Interviewer: The target is a bacterial HMA domain-containing protein: MPRPPAFGGMRLQPGSRSKRPSPRSATRLRNRYMEKKIVKIPAIGGHYSLIEMRDELSLLEGVKDVKVDITTKQARFIWETPATWEKIKERISAIGYPPQE

The starting binder is a nanobody: EVQLVESGGGLVQAGESLRLSCAASGSISSSAFVGWYRQPPGKQREGVAAIYRNGELLYAESVKGRFAISKANAKNTVYLQMNSLRPEDTAVYYCKVTQNGERYWGQGTQVTVSS

Predicted starting complex, target first:
Amino acid sequence: MPRPPAFGGMRLQPGSRSKRPSPRSATRLRNRYMEKKIVKIPAIGGHYSLIEMRDELSLLEGVKDVKVDITTKQARFIWETPATWEKIKERISAIGYPPQE
Amino acid sequence: EVQLVESGGGLVQAGESLRLSCAASGSISSSAFVGWYRQPPGKQREGVAAIYRNGELLYAESVKGRFAISKANAKNTVYLQMNSLRPEDTAVYYCKVTQNGERYWGQGTQVTVSS
């Protein structure tokens, strides 16, 4: 019976040996929807300012995180839809933390 | 709907401790913002301590190291342990829970610290 003179590993190697792309990391997929802004808020007086801003922003759907640096007076906001920067800015300004843009 | 009832306030001398409790009538979500606020006489209400939705604990500088916030989800209760109390801690203390787009406040409990 004739045996095919196939270099069999060759057909399997070029196309099938390329590794499937790794699944996109869960971190990258989660980040597709999130927006971030870092702003200076001169009225930050300490960690109680973070308490107040986090409390106020808990009323906005989509706000994911708030951090502050009390030395630099910078705040970082992370959010996704339906939250927007304009809604975040409006609320924190109303409670006494207007950002410098 | 959640109702919040604070207890544990009272009159104490400086240096003593109190533990405030805030019992909720319904479930507190694992993603809720829970916190304690206080209103000193003649002053605006201010944030004291909180548990953020990621579990991070936050304290006002004036109470850091003296106060400890905690919650017992199985009991739907939030606590504030207040140690080394000072006359400046005299205030009405309010429990607050923010969840599901709603704010819930307790009616407040008076804490008075005499010198």
């Amino acid at each position: 019976m004739p045996r095919p003179p196939a270099f069999g590993g060759m057909r399997l190697q070029p196309g099938s040996r390329s590794k499937r792309p790794s699944p996109r990391s869960a971190t990258r997929l989660r980040n597709r929807y999130m927006e971030k802004k870092i702003v200076k808020i001169p009225a930050i007086g300490g960690h109680y300012s973070l308490i107040e801003m986090r409390d106020e922003l808990s009323l906005l759907e989509g706000v994911k995180d708030v951090k502050v640096d009390i030395t630099t007076k910078q705040a970082r906001f992370i959010w996704e839809t339906p939250a927007t920067w304009e809604k975040i800015k409006e609320r924190i300004s109303a409670i006494g933390y207007p950002p410098q843009e | 709907e959640v109702q919040l009832v604070e207890s544990g306030g009272g009159l104490v001398q400086a240096g003593e401790s109190l533990r405030l409790s805030c019992a909720a009538s319904g479930s507190i979500s694992s993603s809720a913002f829970v916190g304690w606020y206080r209103q000193p006489p003649g002053k605006q209400r201010e944030g004291v301590a909180a548990i953020y939705r990621n579990g991070e604990l936050l304290y006002a500088e004036s109470v850091k190291g003296r106060f400890a916030i905690s919650k017992a989800n199985a009991k739907n209760t939030v606590y504030l342990q207040m140690n080394s109390l000072r006359p400046e801690d005299t205030a009405v203390y309010y429990c607050k829970v923010t969840q599901n787009g709603e704010r819930y406040w307790g009616q407040g409990t008076q804490v008075t610290v005499s010198s």

With both chains numbered sequentially, how does it sit?

Designer: Mainly against a helical stretch of the target, from H47 to L59. The binder's CDR loops and framework both take part, with several side chains gathered around target R54 and D55. All structures and binding outcomes here are computed estimates, not measurements.

Interviewer: The first round is E56M, in CDR2. Binder E56 forms salt bridges with target R54 and K67. Could the replacement loosen the predicted grip?

Designer: Yes, it loosens. The model cannot place this variant reliably. Methionine is uncharged, so losing the salt bridges is the likely cost.

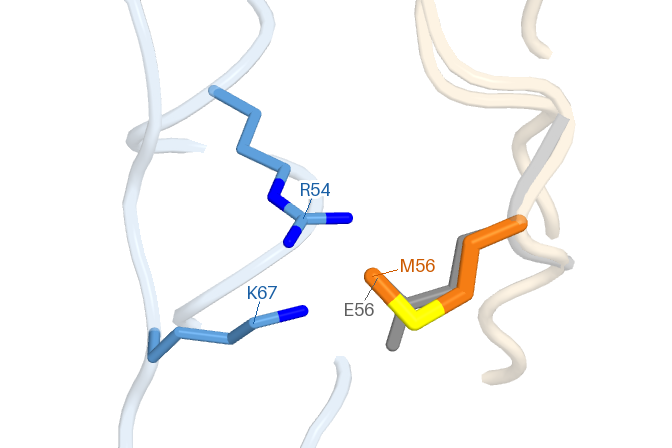
E56M overlaid on the earlier pose near target R54 and K67, with the old side chain gray, the new one orange and target residues blue. Dashes in these pictures mark polar contacts in a single prediction; the description keeps to bonds found in a majority of the models.

Interviewer: In CDR3, T98 hydrogen-bonds to target D55 and rests against L59. True or false: T98K would boost predicted affinity.

Designer: False; predicted affinity falls, and the binding position becomes uncertain. Lysine could in principle pair with aspartate, but may be too long to replace threonine's short-range hydrogen bond.

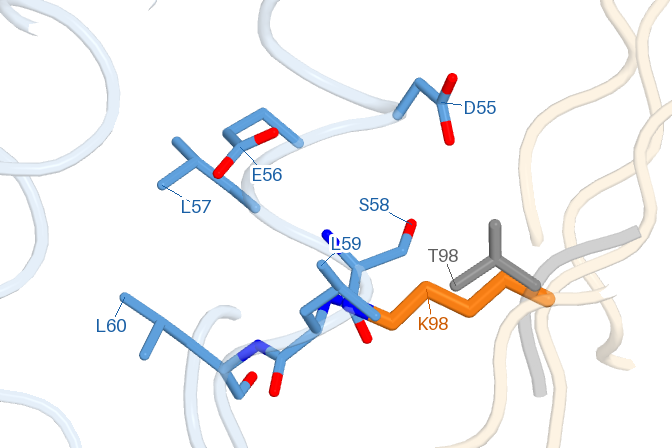
T98K overlaid on the earlier pose near target D55, S58 and L59.

Interviewer: F33, in CDR1, lies against target I51, R54 and D55. Would F33L be expected to bind better or worse?

Designer: Worse, with no dependable placement. Leucine is still hydrophobic, but probably cannot cover the helix as the flat ring does.

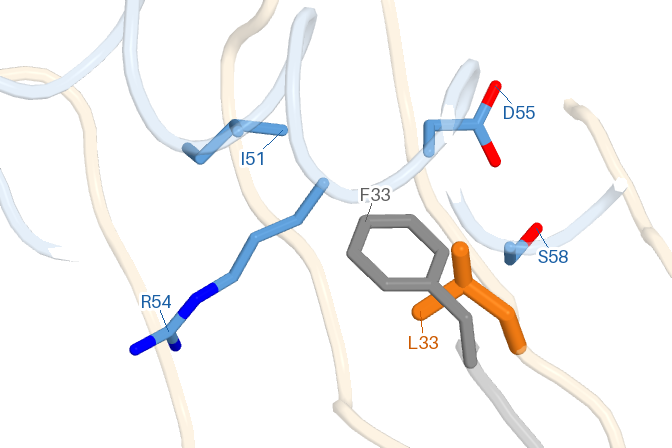
F33L with target I51, R54, D55 and S58.

Interviewer: F33W puts a larger ring against those same residues. What is the net effect?

Designer: A predicted loss, again without a trustworthy pose. Tryptophan may be too bulky, which suggests that shape matters as well as aromatic character.

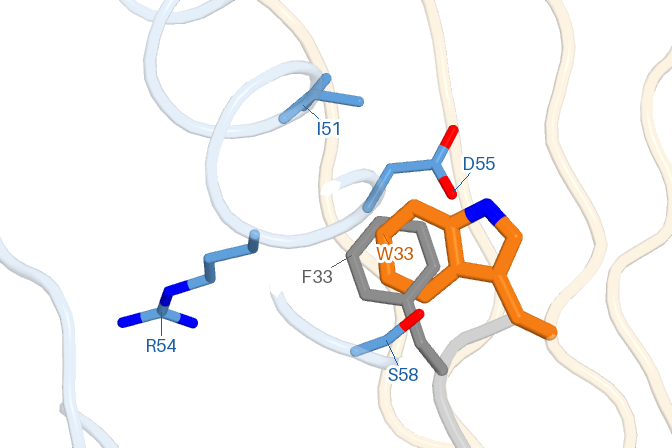
F33W with target I51, R54, D55 and S58.

Interviewer: Y52, in CDR2, leans on target R54. Is Y52S bad news?

Designer: Yes, predicted binding suffers, and the model settles on no clear arrangement. Serine presumably gives up the ring's contact with arginine and offers little in return.

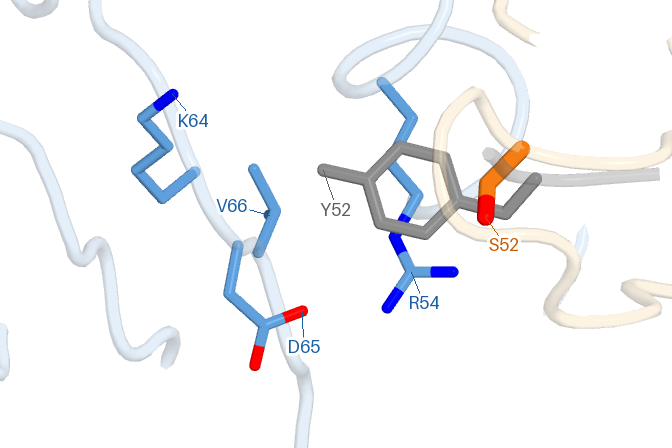
Y52S with target R54, K64, D65 and V66.

Interviewer: Weaker or stronger: Y52D, replacing that same ring beside target R54?

Designer: Stronger, by prediction, so it becomes the best design so far. The aspartate forms a salt bridge with target R54. Binder R53 also gains contact with target S58, while binder L58 loses target L50. Charge pairing probably repays the loss of the ring, as serine could not.

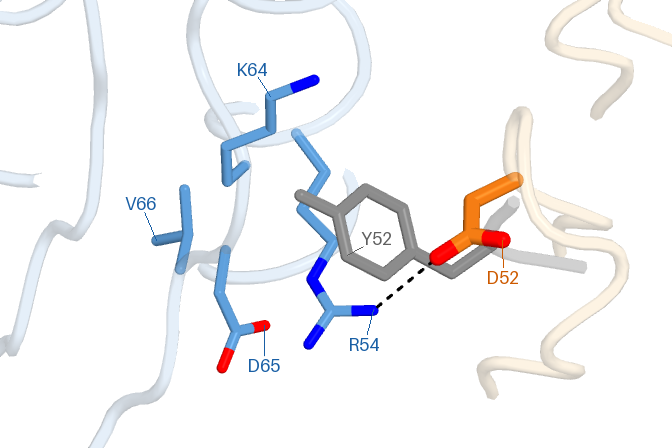
Y52D with target R54, K64, D65 and V66.

Interviewer: Building on Y52D, could D52Q, at that salt bridge to target R54, cost some grip?

Designer: Yes, the modelled grip loosens. Glutamine only grazes target I51, and the binder shifts. Binder L58 picks up target H47, but binder E56 loses its bridge to R54 and binder E61 its hydrogen bond to H47. The missing charge may have helped hold the pose.

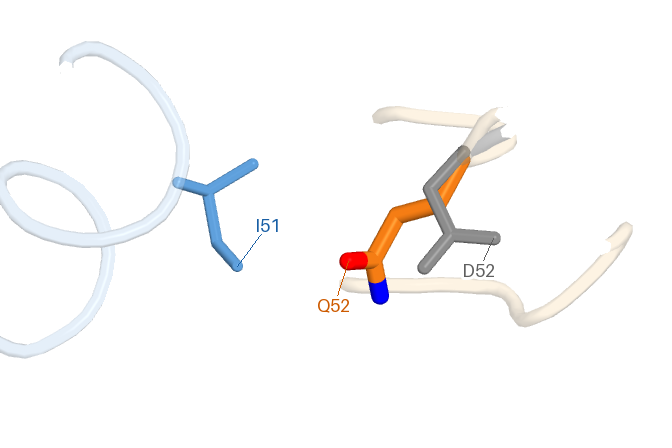
D52Q near target I51, with the old binder overlaid on the new pose.

Interviewer: S31, in CDR1, has no consistent contact with the target. True or false: S31D would raise predicted affinity.

Designer: True, predicted affinity rises, and the best design so far is now S31D/Y52D. The aspartate makes no lasting contact either, so the contacts don't explain the gain.

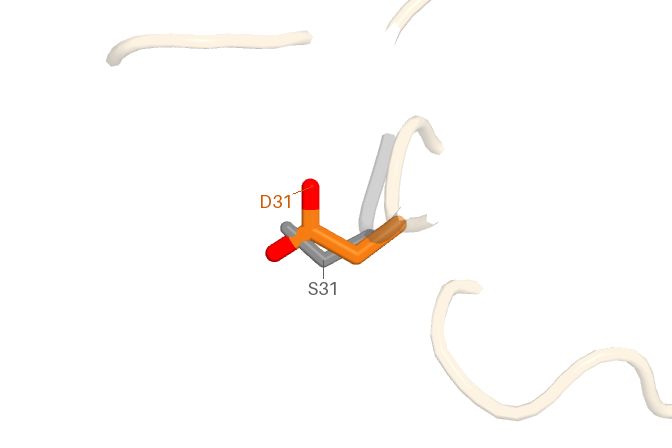
S31D, with no target residue close enough to draw.

Interviewer: F33 now touches target R54, D55 and S58. Would F33R bind better or worse than the best design so far?

Designer: Far worse, the model predicts. The binder adopts a different pose, with the arginine bridging to target E56 and touching I95, but close to the like-charged R91. The new salt bridge apparently cannot make up for phenylalanine's fit.

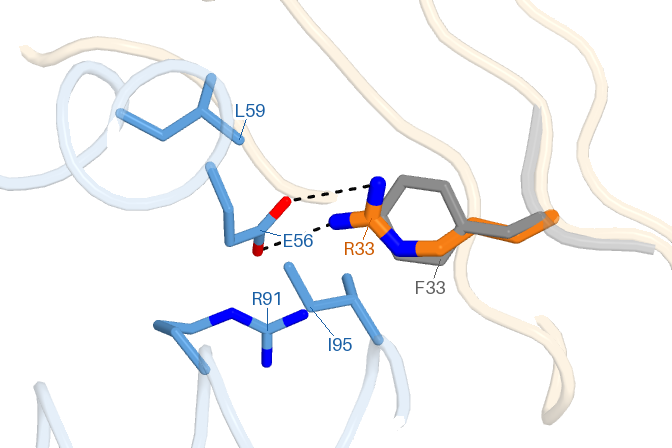
F33R near target E56, R91 and I95, with the old binder overlaid on the new pose.

Interviewer: R53, in CDR2, rests against target S58. What is the net effect of R53S?

Designer: A net loss in computed binding. Serine keeps no regular contact with the target, probably because it lacks arginine's reach.

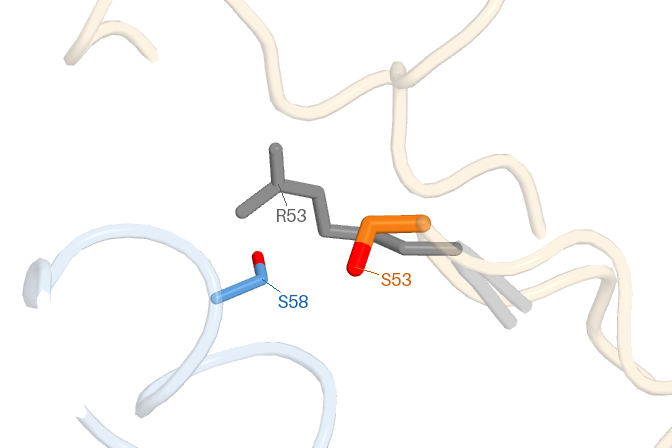
R53S with target S58.

Interviewer: L57, also in CDR2, has no persistent partner on the target. Is L57I bad news?

Designer: It's neutral news: predicted binding is about the same, and leucine stays. Isoleucine finds no partner either, as one might expect of a similar side chain outside the contact surface.

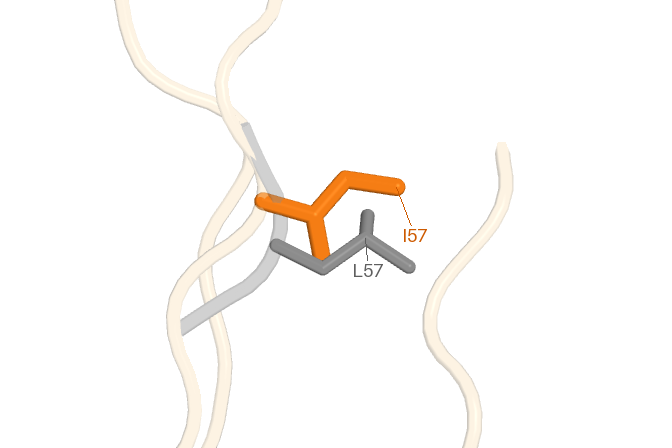
L57I, with no target residue close enough to draw.

Interviewer: T98 still hydrogen-bonds to target D55 and touches L59. Weaker or stronger with T98I?

Designer: Much weaker in the prediction, with no reliable docking position. Isoleucine is branched like threonine, but larger and without a hydroxyl. Together with the lysine result, that suggests a need for a compact hydrogen-bond donor.

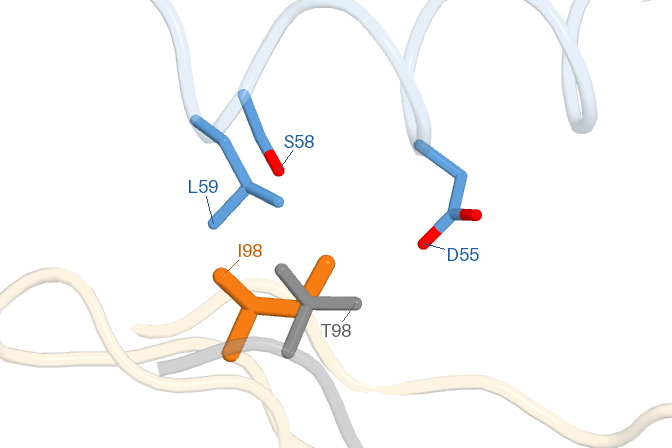
T98I with target D55, S58 and L59.

Interviewer: Binder L58, in CDR2, nestles against target I51 and R54. Could L58A cost some grip?

Designer: Yes, the predicted grip loosens greatly. The pose shifts, with alanine touching target Y48 and I51. Binder F33 trades target R54 and S58 for I51, and binder Y37 loses its hydrogen bond to D55. Leucine's bulk probably keeps the neighboring contacts aligned.

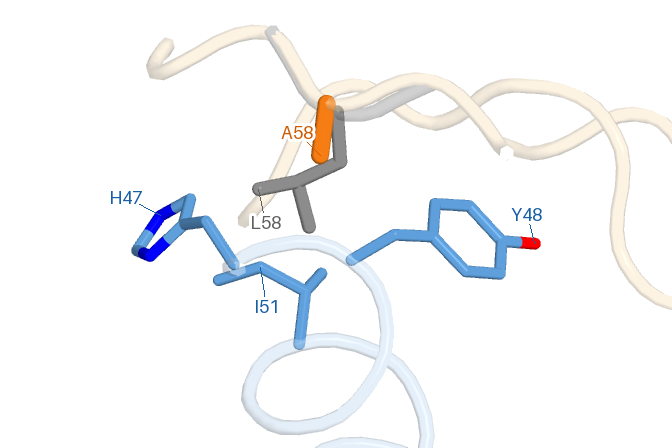
L58A near target H47, Y48 and I51, with the old binder overlaid on the new pose.

Interviewer: Back to D52 and its salt bridge with target R54. True or false: D52N would boost predicted affinity.

Designer: False; predicted affinity drops sharply. Asparagine holds no stable contact and the binder moves, separating its R53 from target S58 and its A60 from target Y48. Since asparagine has nearly aspartate's shape, negative charge is very likely what matters.

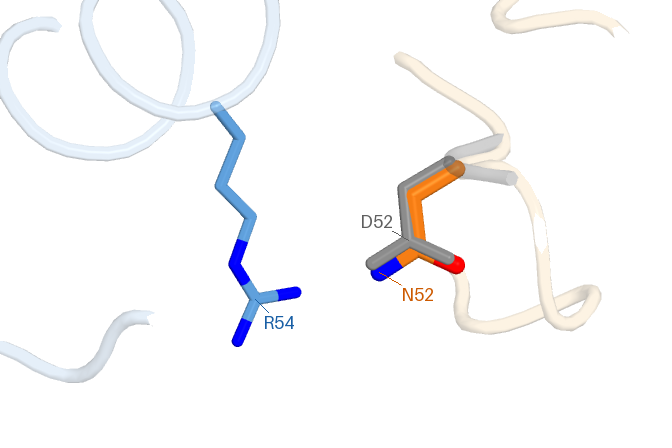
D52N near target R54, with the old binder overlaid on the new pose.

Interviewer: R53G removes the side chain that meets target S58. Better or worse?

Designer: Predicted to be worse. Glycine, like serine, fails to stay in touch with the target. It may also loosen the loop, but lost reach would explain both results.

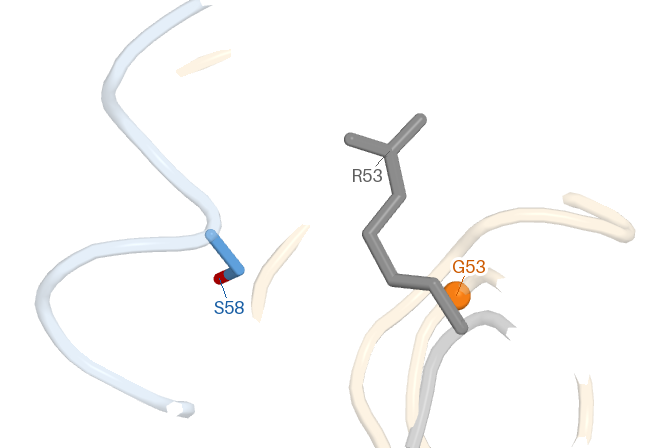
R53G with target S58.

Interviewer: K96, in CDR3, lies against target D55 and forms a salt bridge with it. What is the net effect of K96V?

Designer: A predicted gain, so the replacement is kept. Valine only brushes D55, but binder R103 now forms a salt bridge with that residue and a hydrogen bond to its backbone. R103 also leaves target L59 and the like-charged R91. Binder Y37 gains contact with target E52, while F33 loses target S58. Removing lysine may free D55 for a better-placed partner.

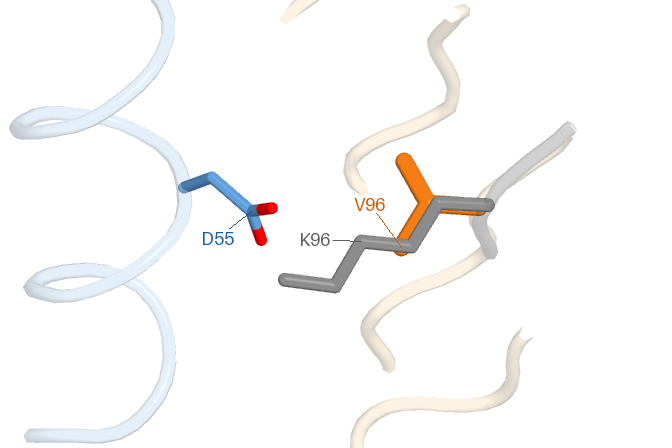
K96V with target D55.

Interviewer: Which design comes out best overall?

Designer: S31D/Y52D/K96V, which has a confidently modelled interface and is predicted to bind far better than the start.

Its sequence is: EVQLVESGGGLVQAGESLRLSCAASGSISSDAFVGWYRQPPGKQREGVAAIDRNGELLYAESVKGRFAISKANAKNTVYLQMNSLRPEDTAVYYCVVTQNGERYWGQGTQVTVSS

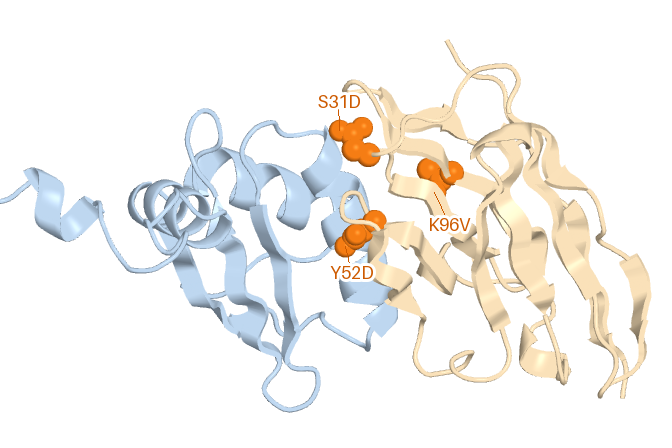
The whole final complex, with the target pale blue, the binder pale orange and the side chains that differ from the start as orange spheres.

Interviewer: What does this target want from a binder?

Designer: The predictions favor an interface built around target R54 and D55. R54 suits acidic partners at binder positions 52 and 56, flanked by phenylalanine at 33 and leucine at 58, which also covers target I51. D55 suits hydrogen bonds from binder Y37 and T98 and a salt bridge from R103, which also pairs with target E56. With that support, valine is preferred over lysine at 96.

Around the edges, the models favor arginine at 53 reaching target S58, and aspartate at 31 for reasons that remain unclear. Framework residues E46, G47, A60 and E61 meet target H47, Y48 and E52, though no replacement tests them.

The predictions argue against neutralizing 52 or 56, shortening 53 or 58, putting larger side chains at 98, or disturbing phenylalanine's fit at 33. They also suggest judging each salt bridge by what happens to the contacts around it.